Point mutations in a minibinder against a bacterial RiboL-PSP-HEPN domain-containing protein

The target, possibly a single domain of the full protein, had this sequence: MKTLERRFEAAMRSPTPEEAVYFSKLATLEYCGWIEENFDMIVRRLVKPKLKTPDYKNMLETRIIGNNFGFDYKKNFRPMLTSAVGIKNMETIEIYLKSSGQFEIFVSELESIKQHRDNAAHTWIDGPTKTYPSPSVILSKFNTLFPIVKQIYAEVRRL

The starting design, an 82-residue minibinder, had this sequence: MTLTEVAERFRKKVDSLSDEQKKELVSNFKFVARLQGVDFNPDLSGDYKKEILEFLDLMEGNELKNEEFVISMLEFLLEVNQ

Predicted structure:
């Protein structure tokens, strides 16, 4: 008899249609959670080591990070980063992203995966069939987004 | 960097990290392990150092679906926690 671990691994390689949807949905939701946590982590690391008082550390956690839900560029990421680094520095970063050709890619990737996240959260809305990016497509999206996130972090640190 | 090199740098750094930094790492590691198909079920209310070290052992001890992905994630996580 195969162990439960071996049975799970075999299912991952040759899933039924229902299992394939489940794994794709899980990968999509976990990637979205990673994006949100990663944006929070970046802001935290850029600012928190420079803060001296508990009140301002608490303000970062509650008013800047804690009040920001999601990863839409204009509604979530830009306001949060602006609050952390100042409007002039944020303008500098956005100009850099636009001039380096990364801005539209960054915004479109966030919007694309947000649509899949919203679909995954409301599976009953769109009827009997719903598709999600496979784990391999999620990895490809990560490989497009991740270099831009790393560059934003590096550029903010230079300021 | 190789997987062994980045894992060793994390092992040397773990004691200098805050509990908040360690918790963030464990959360990121859960995502990495999920995409690799490696069984890593950390206790996010527990001993974060133990979970970090366990994850590094798992990555080095398993055949990974995409080693470059793991290395890239670990390199970034190392950079933001310097």

The site lay on the target's helices. It combined a hydrophobic surface, including Trp34, Met41, Ile42, Leu139, Phe142, Phe146 and Tyr153, with charged residues such as Glu30, Arg44, Arg45 and Lys48. The binder faced it mainly with its second and fourth helices. All structures and binding effects described here were inferred by computation, and none was observed experimentally. Each trial was built on and compared with the incumbent, the best design up to that point.

Trial 1 made the mutation F76V in the binder's fourth helix, where Phe76 rested against target Ile42, Phe146, Lys150 and Tyr153. The variant was a far poorer predicted binder and could not be placed reliably on the target. Valine is hydrophobic but short, and probably could not span the surface that the ring had covered.

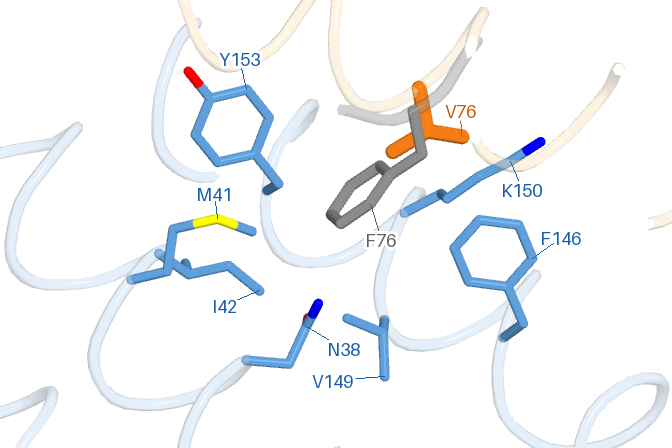
F76V laid onto the earlier design's pose, with the old side chain in gray, the new one in orange and target residues, including Ile42, Phe146, Lys150 and Tyr153, in blue. Only one of the repeated predictions is pictured each time, with dashes for its possible hydrogen bonds; a bond that most other predictions lack is treated as absent in the text.

Trial 2 introduced E20Q in the second helix. Binder Glu20 formed salt bridges with target Arg44, Arg45 and Lys48, but also lay near the like charge of target Glu61. The variant came out ahead in the prediction and became the incumbent. Gln20 kept only a contact with Arg44. Relief of the repulsion from Glu61 may have outweighed the lost salt bridges, which often contribute little when exposed to water.

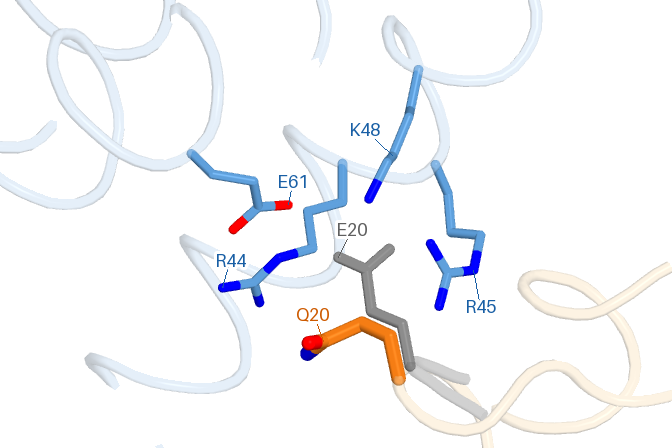
E20Q with target Arg44, Arg45, Lys48 and Glu61.

Trial 3 tested F31D. Binder Phe31, in the second helix, sat against target Glu30, Tyr31, Trp34 and Phe142. The modelled interface deteriorated severely, leaving no dependable bound arrangement. Aspartate would both remove the ring from an aromatic cluster and bring a negative charge toward Glu30.

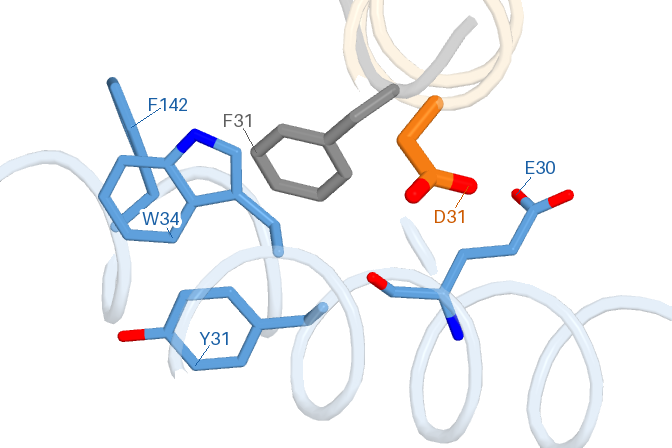
F31D laid onto the earlier design's pose, with target Glu30, Tyr31, Trp34 and Phe142.

In trial 4, L64M changed a binder loop residue that had no persistent contact with the target. The variant performed about the same in silico, and the incumbent was kept. Met64 likewise stayed off the target, which probably explained the indifference, although binder Leu35 lost its contact with target Leu139.

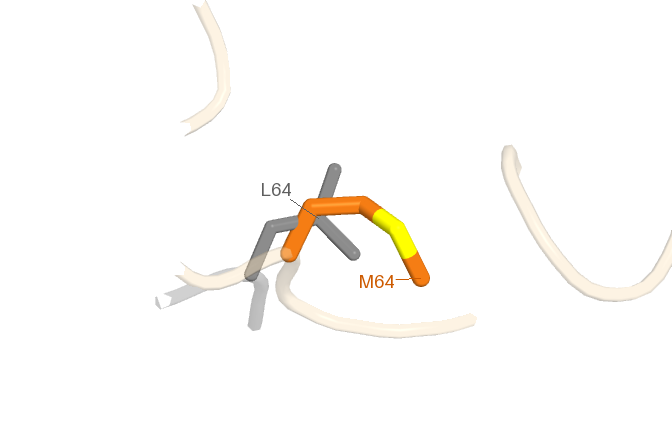
L64M, with no target residue near enough to be drawn.

Trial 5 applied V80A to a fourth-helix valine that touched target Met41 and Tyr153. This design came out far behind in the prediction. Ala80 still reached both residues. Elsewhere, binder Phe76 gained contact with target Met41 and binder Glu79 paired with target Arg157, while binder Gln21 left target Arg45. The contacts did not clearly explain the loss, but alanine may have filled the space less snugly.

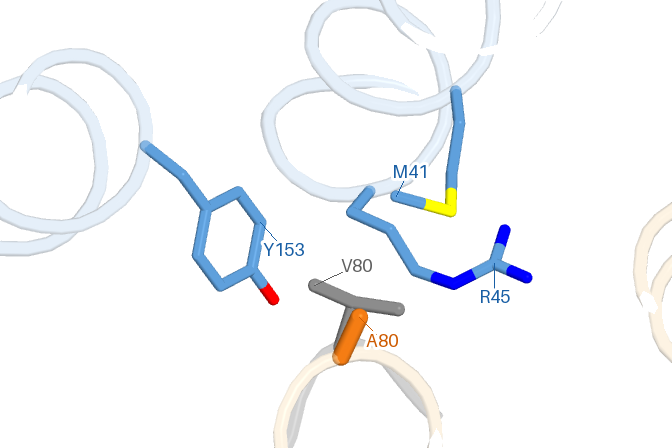
V80A with target Met41, Arg45 and Tyr153.

Trial 6 made F76Q, replacing the binder ring that lay against target Ile42, Phe146, Lys150 and Tyr153. The variant underperformed badly in silico, and its position on the target was uncertain. Glutamine reaches farther than valine, but its polar amide was presumably a poor match for this largely nonpolar surface.

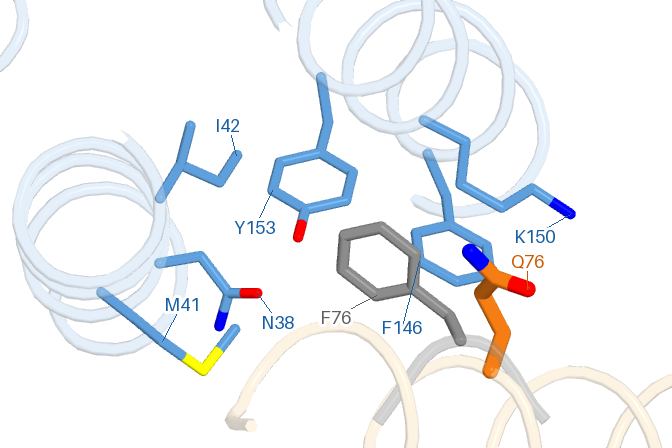
F76Q laid onto the earlier design's pose, with target Ile42, Phe146, Lys150 and Tyr153.

Trial 7 combined F69Y and M73R in the fourth helix. Binder Phe69 contacted target Leu139 and Phe142, and binder Met73 contacted target Trp34, Phe142 and Phe146. The result was a much poorer predicted binder with no credible docking. Burying arginine's charge among aromatic rings was a plausible cause, but the added tyrosine hydroxyl could also have contributed.

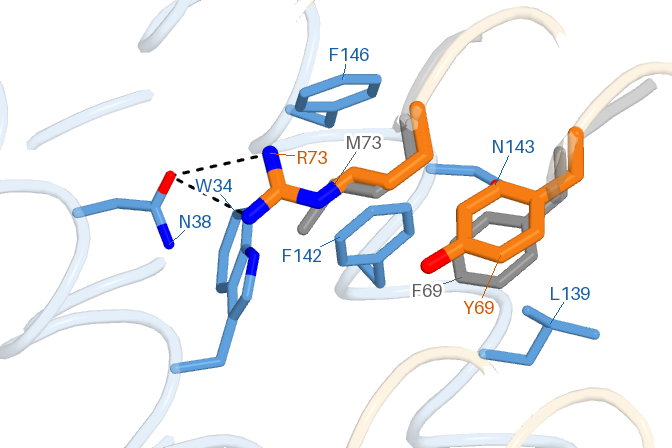
M73R and F69Y with target residues including Trp34, Leu139, Phe142 and Phe146.

In trial 8, F31N replaced the binder phenylalanine next to target Glu30, Tyr31, Trp34 and Phe142. The variant fell far behind in the prediction and had no well-defined binding mode. Because neutral asparagine fared as aspartate had, charge alone was an unlikely explanation, and the loss of the large hydrophobic ring fitted both results.

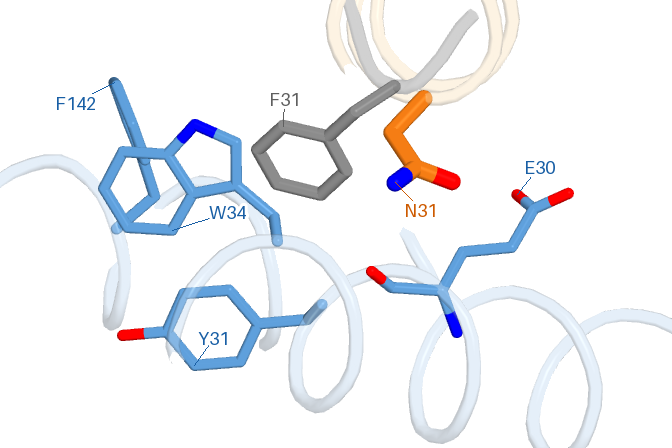
F31N laid onto the earlier design's pose, with target Glu30, Tyr31, Trp34 and Phe142.

Trial 9 paired E24Y with R34Y in the second helix. Binder Glu24 touched target Met41 and formed salt bridges with Arg44 and Arg45, while binder Arg34 touched target Leu26 and paired with Glu30. The modelled interface deteriorated sharply. Tyr24 met target Glu37 and Met41 and hydrogen-bonded to Asn38. Tyr34 met target Met12, Leu26 and Ala27 and hydrogen-bonded to the backbone of Phe23. However, binder Leu35 parted from target Leu139, and binder Phe76 from target Tyr153. The rings may have gained local contacts at the expense of the central fit, though neither could be blamed individually.

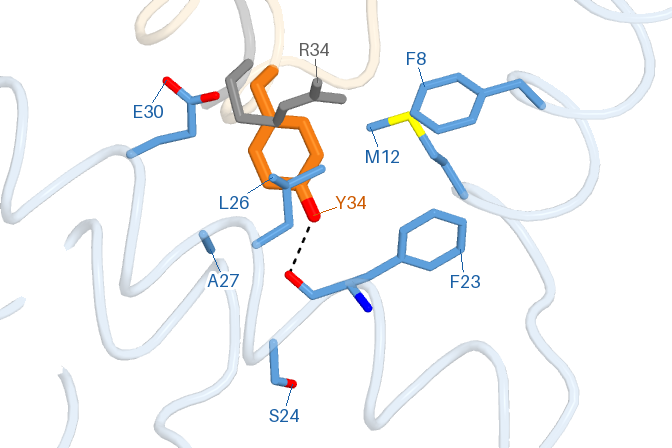
R34Y with target residues including Met12, Phe23, Leu26, Ala27 and Glu30.

Trial 10 made E24D and E79L. Binder Glu24 engaged target Met41, Arg44 and Arg45, and binder Glu79, in the fourth helix, lay against target Tyr153. The pair underperformed by a wide margin in silico. Asp24 preserved the Met41 contact and the salt bridges, and Leu79 still touched Tyr153, so the contacts left the result unexplained.

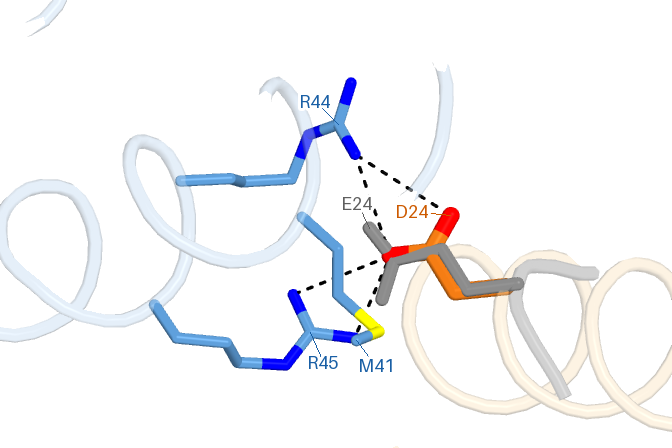
E24D with target Met41, Arg44 and Arg45.

Trial 11 joined E24M with L77K. Binder Glu24, besides pairing with the target arginines, shared target Met41 with binder Leu77 of the fourth helix. Predicted binding was far poorer, and no trustworthy complex emerged. Lysine would put a positive charge against a hydrophobic side chain, in a region already rich in arginine, but its effect could not be separated from that of E24M.

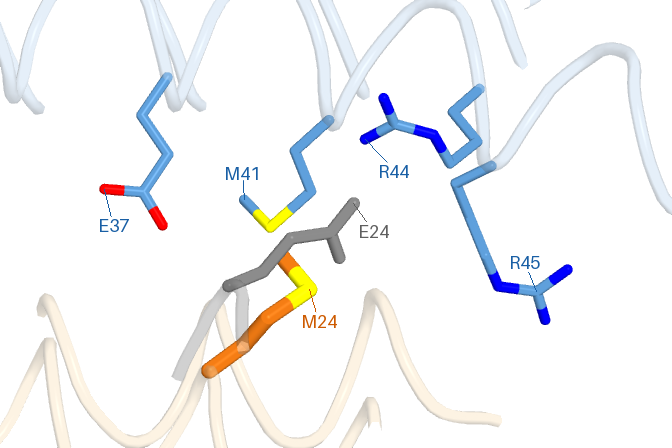
E24M with target Glu37, Met41, Arg44 and Arg45.

Trial 12 introduced F69I, where the binder's ring touched target Leu139 and Phe142. The modelled interface improved, and this design became the incumbent, carrying E20Q and F69I. Ile69 touched only Phe142, which binder Leu35 now also reached. A smaller side chain that remained hydrophobic may have let the neighbouring residues settle more closely around that ring.

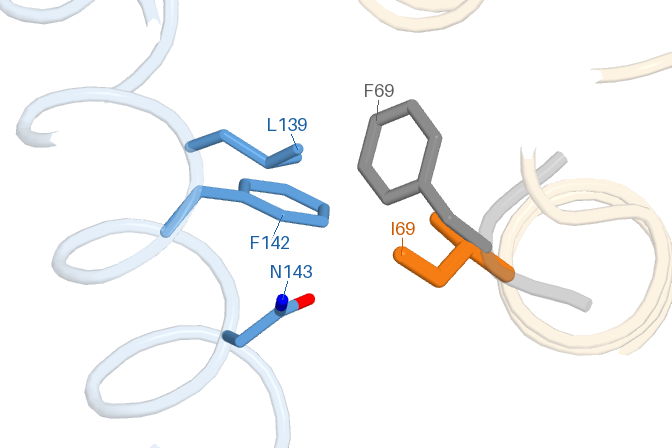
F69I with target Leu139, Phe142 and Asn143.

Trial 13 combined E24G and D39T. Binder Glu24 still contacted target Met41, Arg44 and Arg45, and the binder's loop residue Asp39 lay against the like-charged target Glu5. The variant outperformed the incumbent in silico, and both mutations were carried forward. Gly24 only grazed target Glu37 and Met41, and Thr39 only grazed target Glu5, Phe8, Glu9 and Met12. Binder Gln20, Gln21 and Ser27 lost contacts, whereas binder Phe31, Arg34 and Phe76 newly reached target Ile138, Ala27 and Val149, respectively. Less repulsion at Glu5, or less bulk at position 24, may have allowed closer hydrophobic packing. Neither mutation was tested alone, but the Glu24 salt bridges were evidently dispensable in this combination.

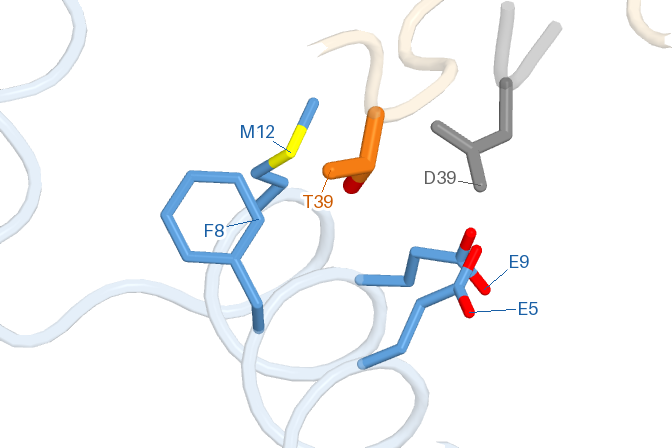
D39T with target Glu5, Phe8, Glu9 and Met12.

Trial 14 tested L25R at a second-helix leucine that made only slight contact with target Met41. The variant was a much poorer predicted binder. Arg25 merely brushed target Glu37 and Met41, but binder Asn28 lost its hydrogen bond to target Trp34, binder Phe76 left target Ile42, and the backbone hydrogen bond between binder Glu79 and target Arg45 disappeared. The damage seemed indirect, perhaps because leucine had supported the binder's own helix packing.

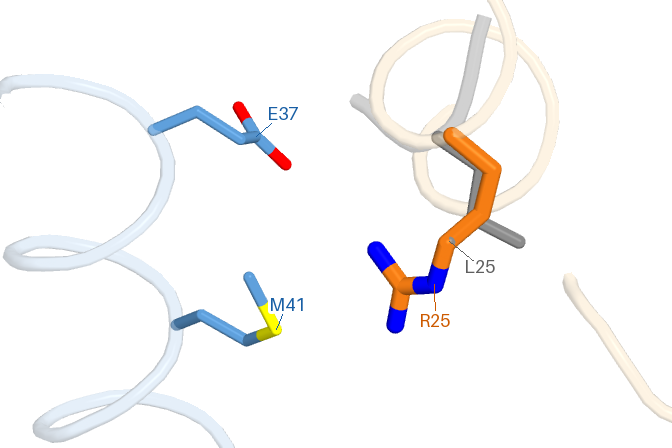
L25R with target Glu37 and Met41.

Trial 15 made E79I and V80W. In the incumbent, binder Glu79 lay against and hydrogen-bonded to target Tyr153, formed a salt bridge with Arg157 and shared the backbone hydrogen bond with Arg45. Binder Val80 touched target Met41 and Tyr153. The design came out far behind in the prediction, without a reliable placement. Isoleucine could not supply glutamate's polar side-chain interactions and tryptophan may have been too large, so either could have been responsible.

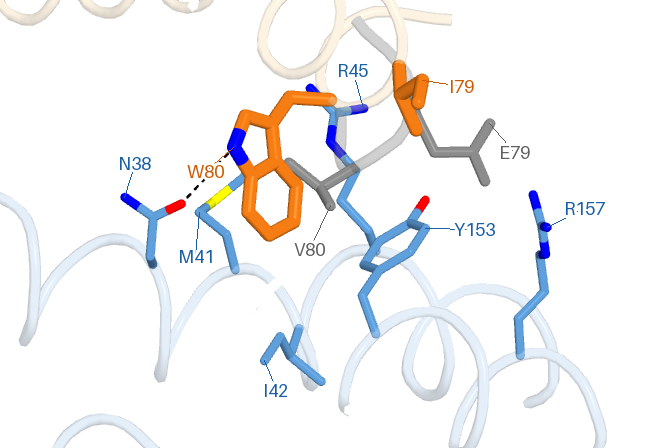
V80W and E79I with target residues including Met41, Arg45, Tyr153 and Arg157.

In trial 16, E79H alone replaced the binder glutamate that engaged target Arg45, Tyr153 and Arg157. The modelled interface deteriorated greatly. His79 remained against Tyr153, but the hydrogen bonds and salt bridge were gone. Binder Phe76 also lost target Ile42 and Val149, and binder Val80 took over from Gln82 in touching target Arg45. The carboxylate probably helped to seat this end of the helix, consistent with the earlier leucine and isoleucine variants.

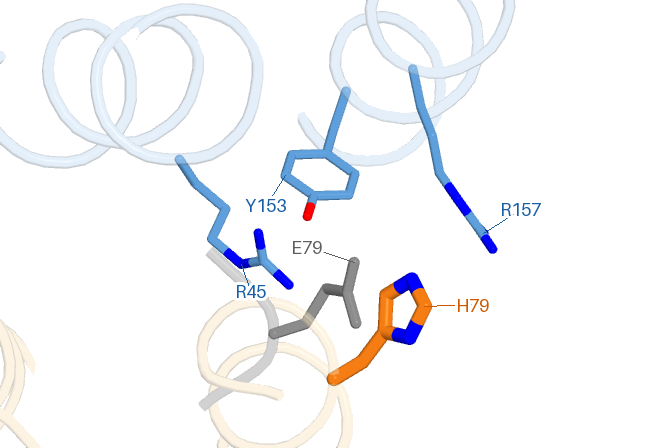
E79H with target Arg45, Tyr153 and Arg157.

Trial 17 applied R34M to the binder arginine that touched target Leu26 and Ala27 and formed a salt bridge with Glu30. The variant came out about level in the prediction and was not adopted. Met34 retained only Ala27, while binder Gln20 gained hydrogen bonds to target Arg44 and Glu61. Either the salt bridge was worth little or those gains offset its loss.

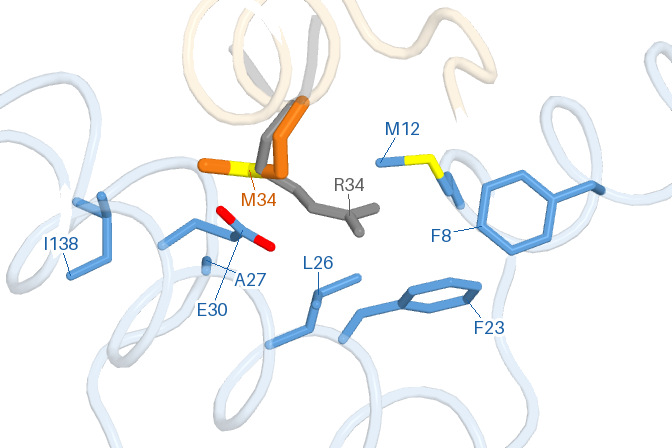
R34M with target residues including Leu26, Ala27 and Glu30.

Trial 18 made F76A, at a point when the binder's ring contacted target Ile42, Phe146, Val149, Lys150 and Tyr153. The variant underperformed heavily in silico and could not be docked with confidence. Together with the valine and glutamine results, this suggested that the position needed a large hydrophobic side chain.

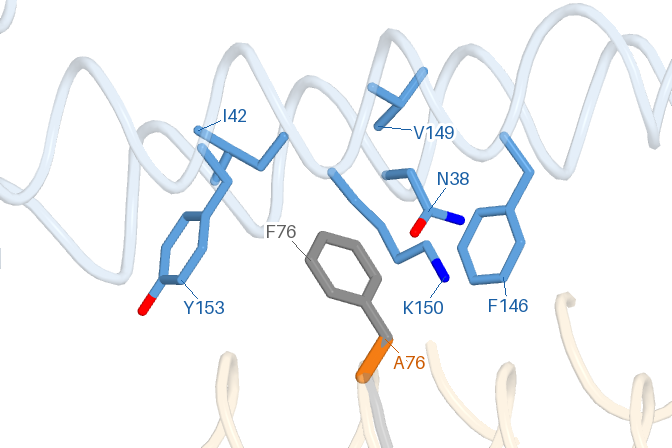
F76A laid onto the earlier design's pose, with target Ile42, Phe146, Val149, Lys150 and Tyr153.

The best design overall came from trial 13 and carried E20Q, E24G, D39T and F69I. It was a far better predicted binder than the starting design, and its interface was modelled with confidence. Its sequence was: MTLTEVAERFRKKVDSLSDQQKKGLVSNFKFVARLQGVTFNPDLSGDYKKEILEFLDLMEGNELKNEEIVISMLEFLLEVNQ

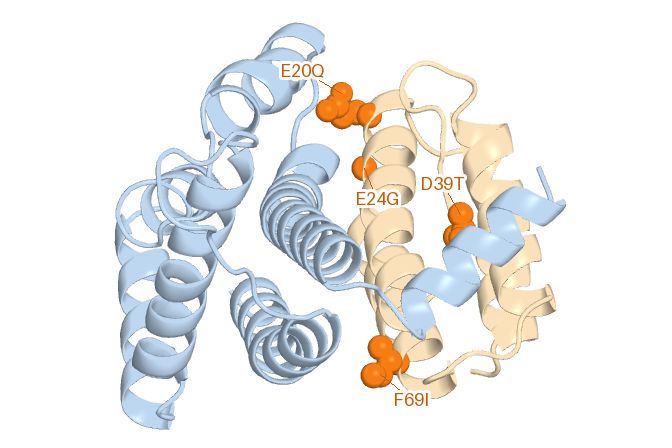
The whole final complex, with the target in pale blue, the binder in pale orange and the side chains that differ from the start as orange spheres.

The predictions favored a binder anchored by large hydrophobic rings: Phe31 against target Tyr31, Trp34 and Phe142, and Phe76 against target Ile42, Phe146, Val149 and Tyr153. Around these, they favored valine over alanine at binder position 80, isoleucine over phenylalanine at 69, and leucine over arginine at 25. Binder Met73 and Leu77 also appeared best left nonpolar, although they were changed only in paired mutations. The best-supported charged residue was binder Glu79, facing target Tyr153 and Arg157.

At the margins, the predictions favored neutral glutamine at binder position 20, near target Glu61, and the combination of Gly24 with Thr39, the latter near target Glu5. Methionine was tolerated at binder positions 34 and 64. The changes to avoid, on this computed evidence, were small or polar replacements for the anchoring rings, loss of the carboxylate at position 79 and, less certainly, new charges or excess bulk against the hydrophobic surface.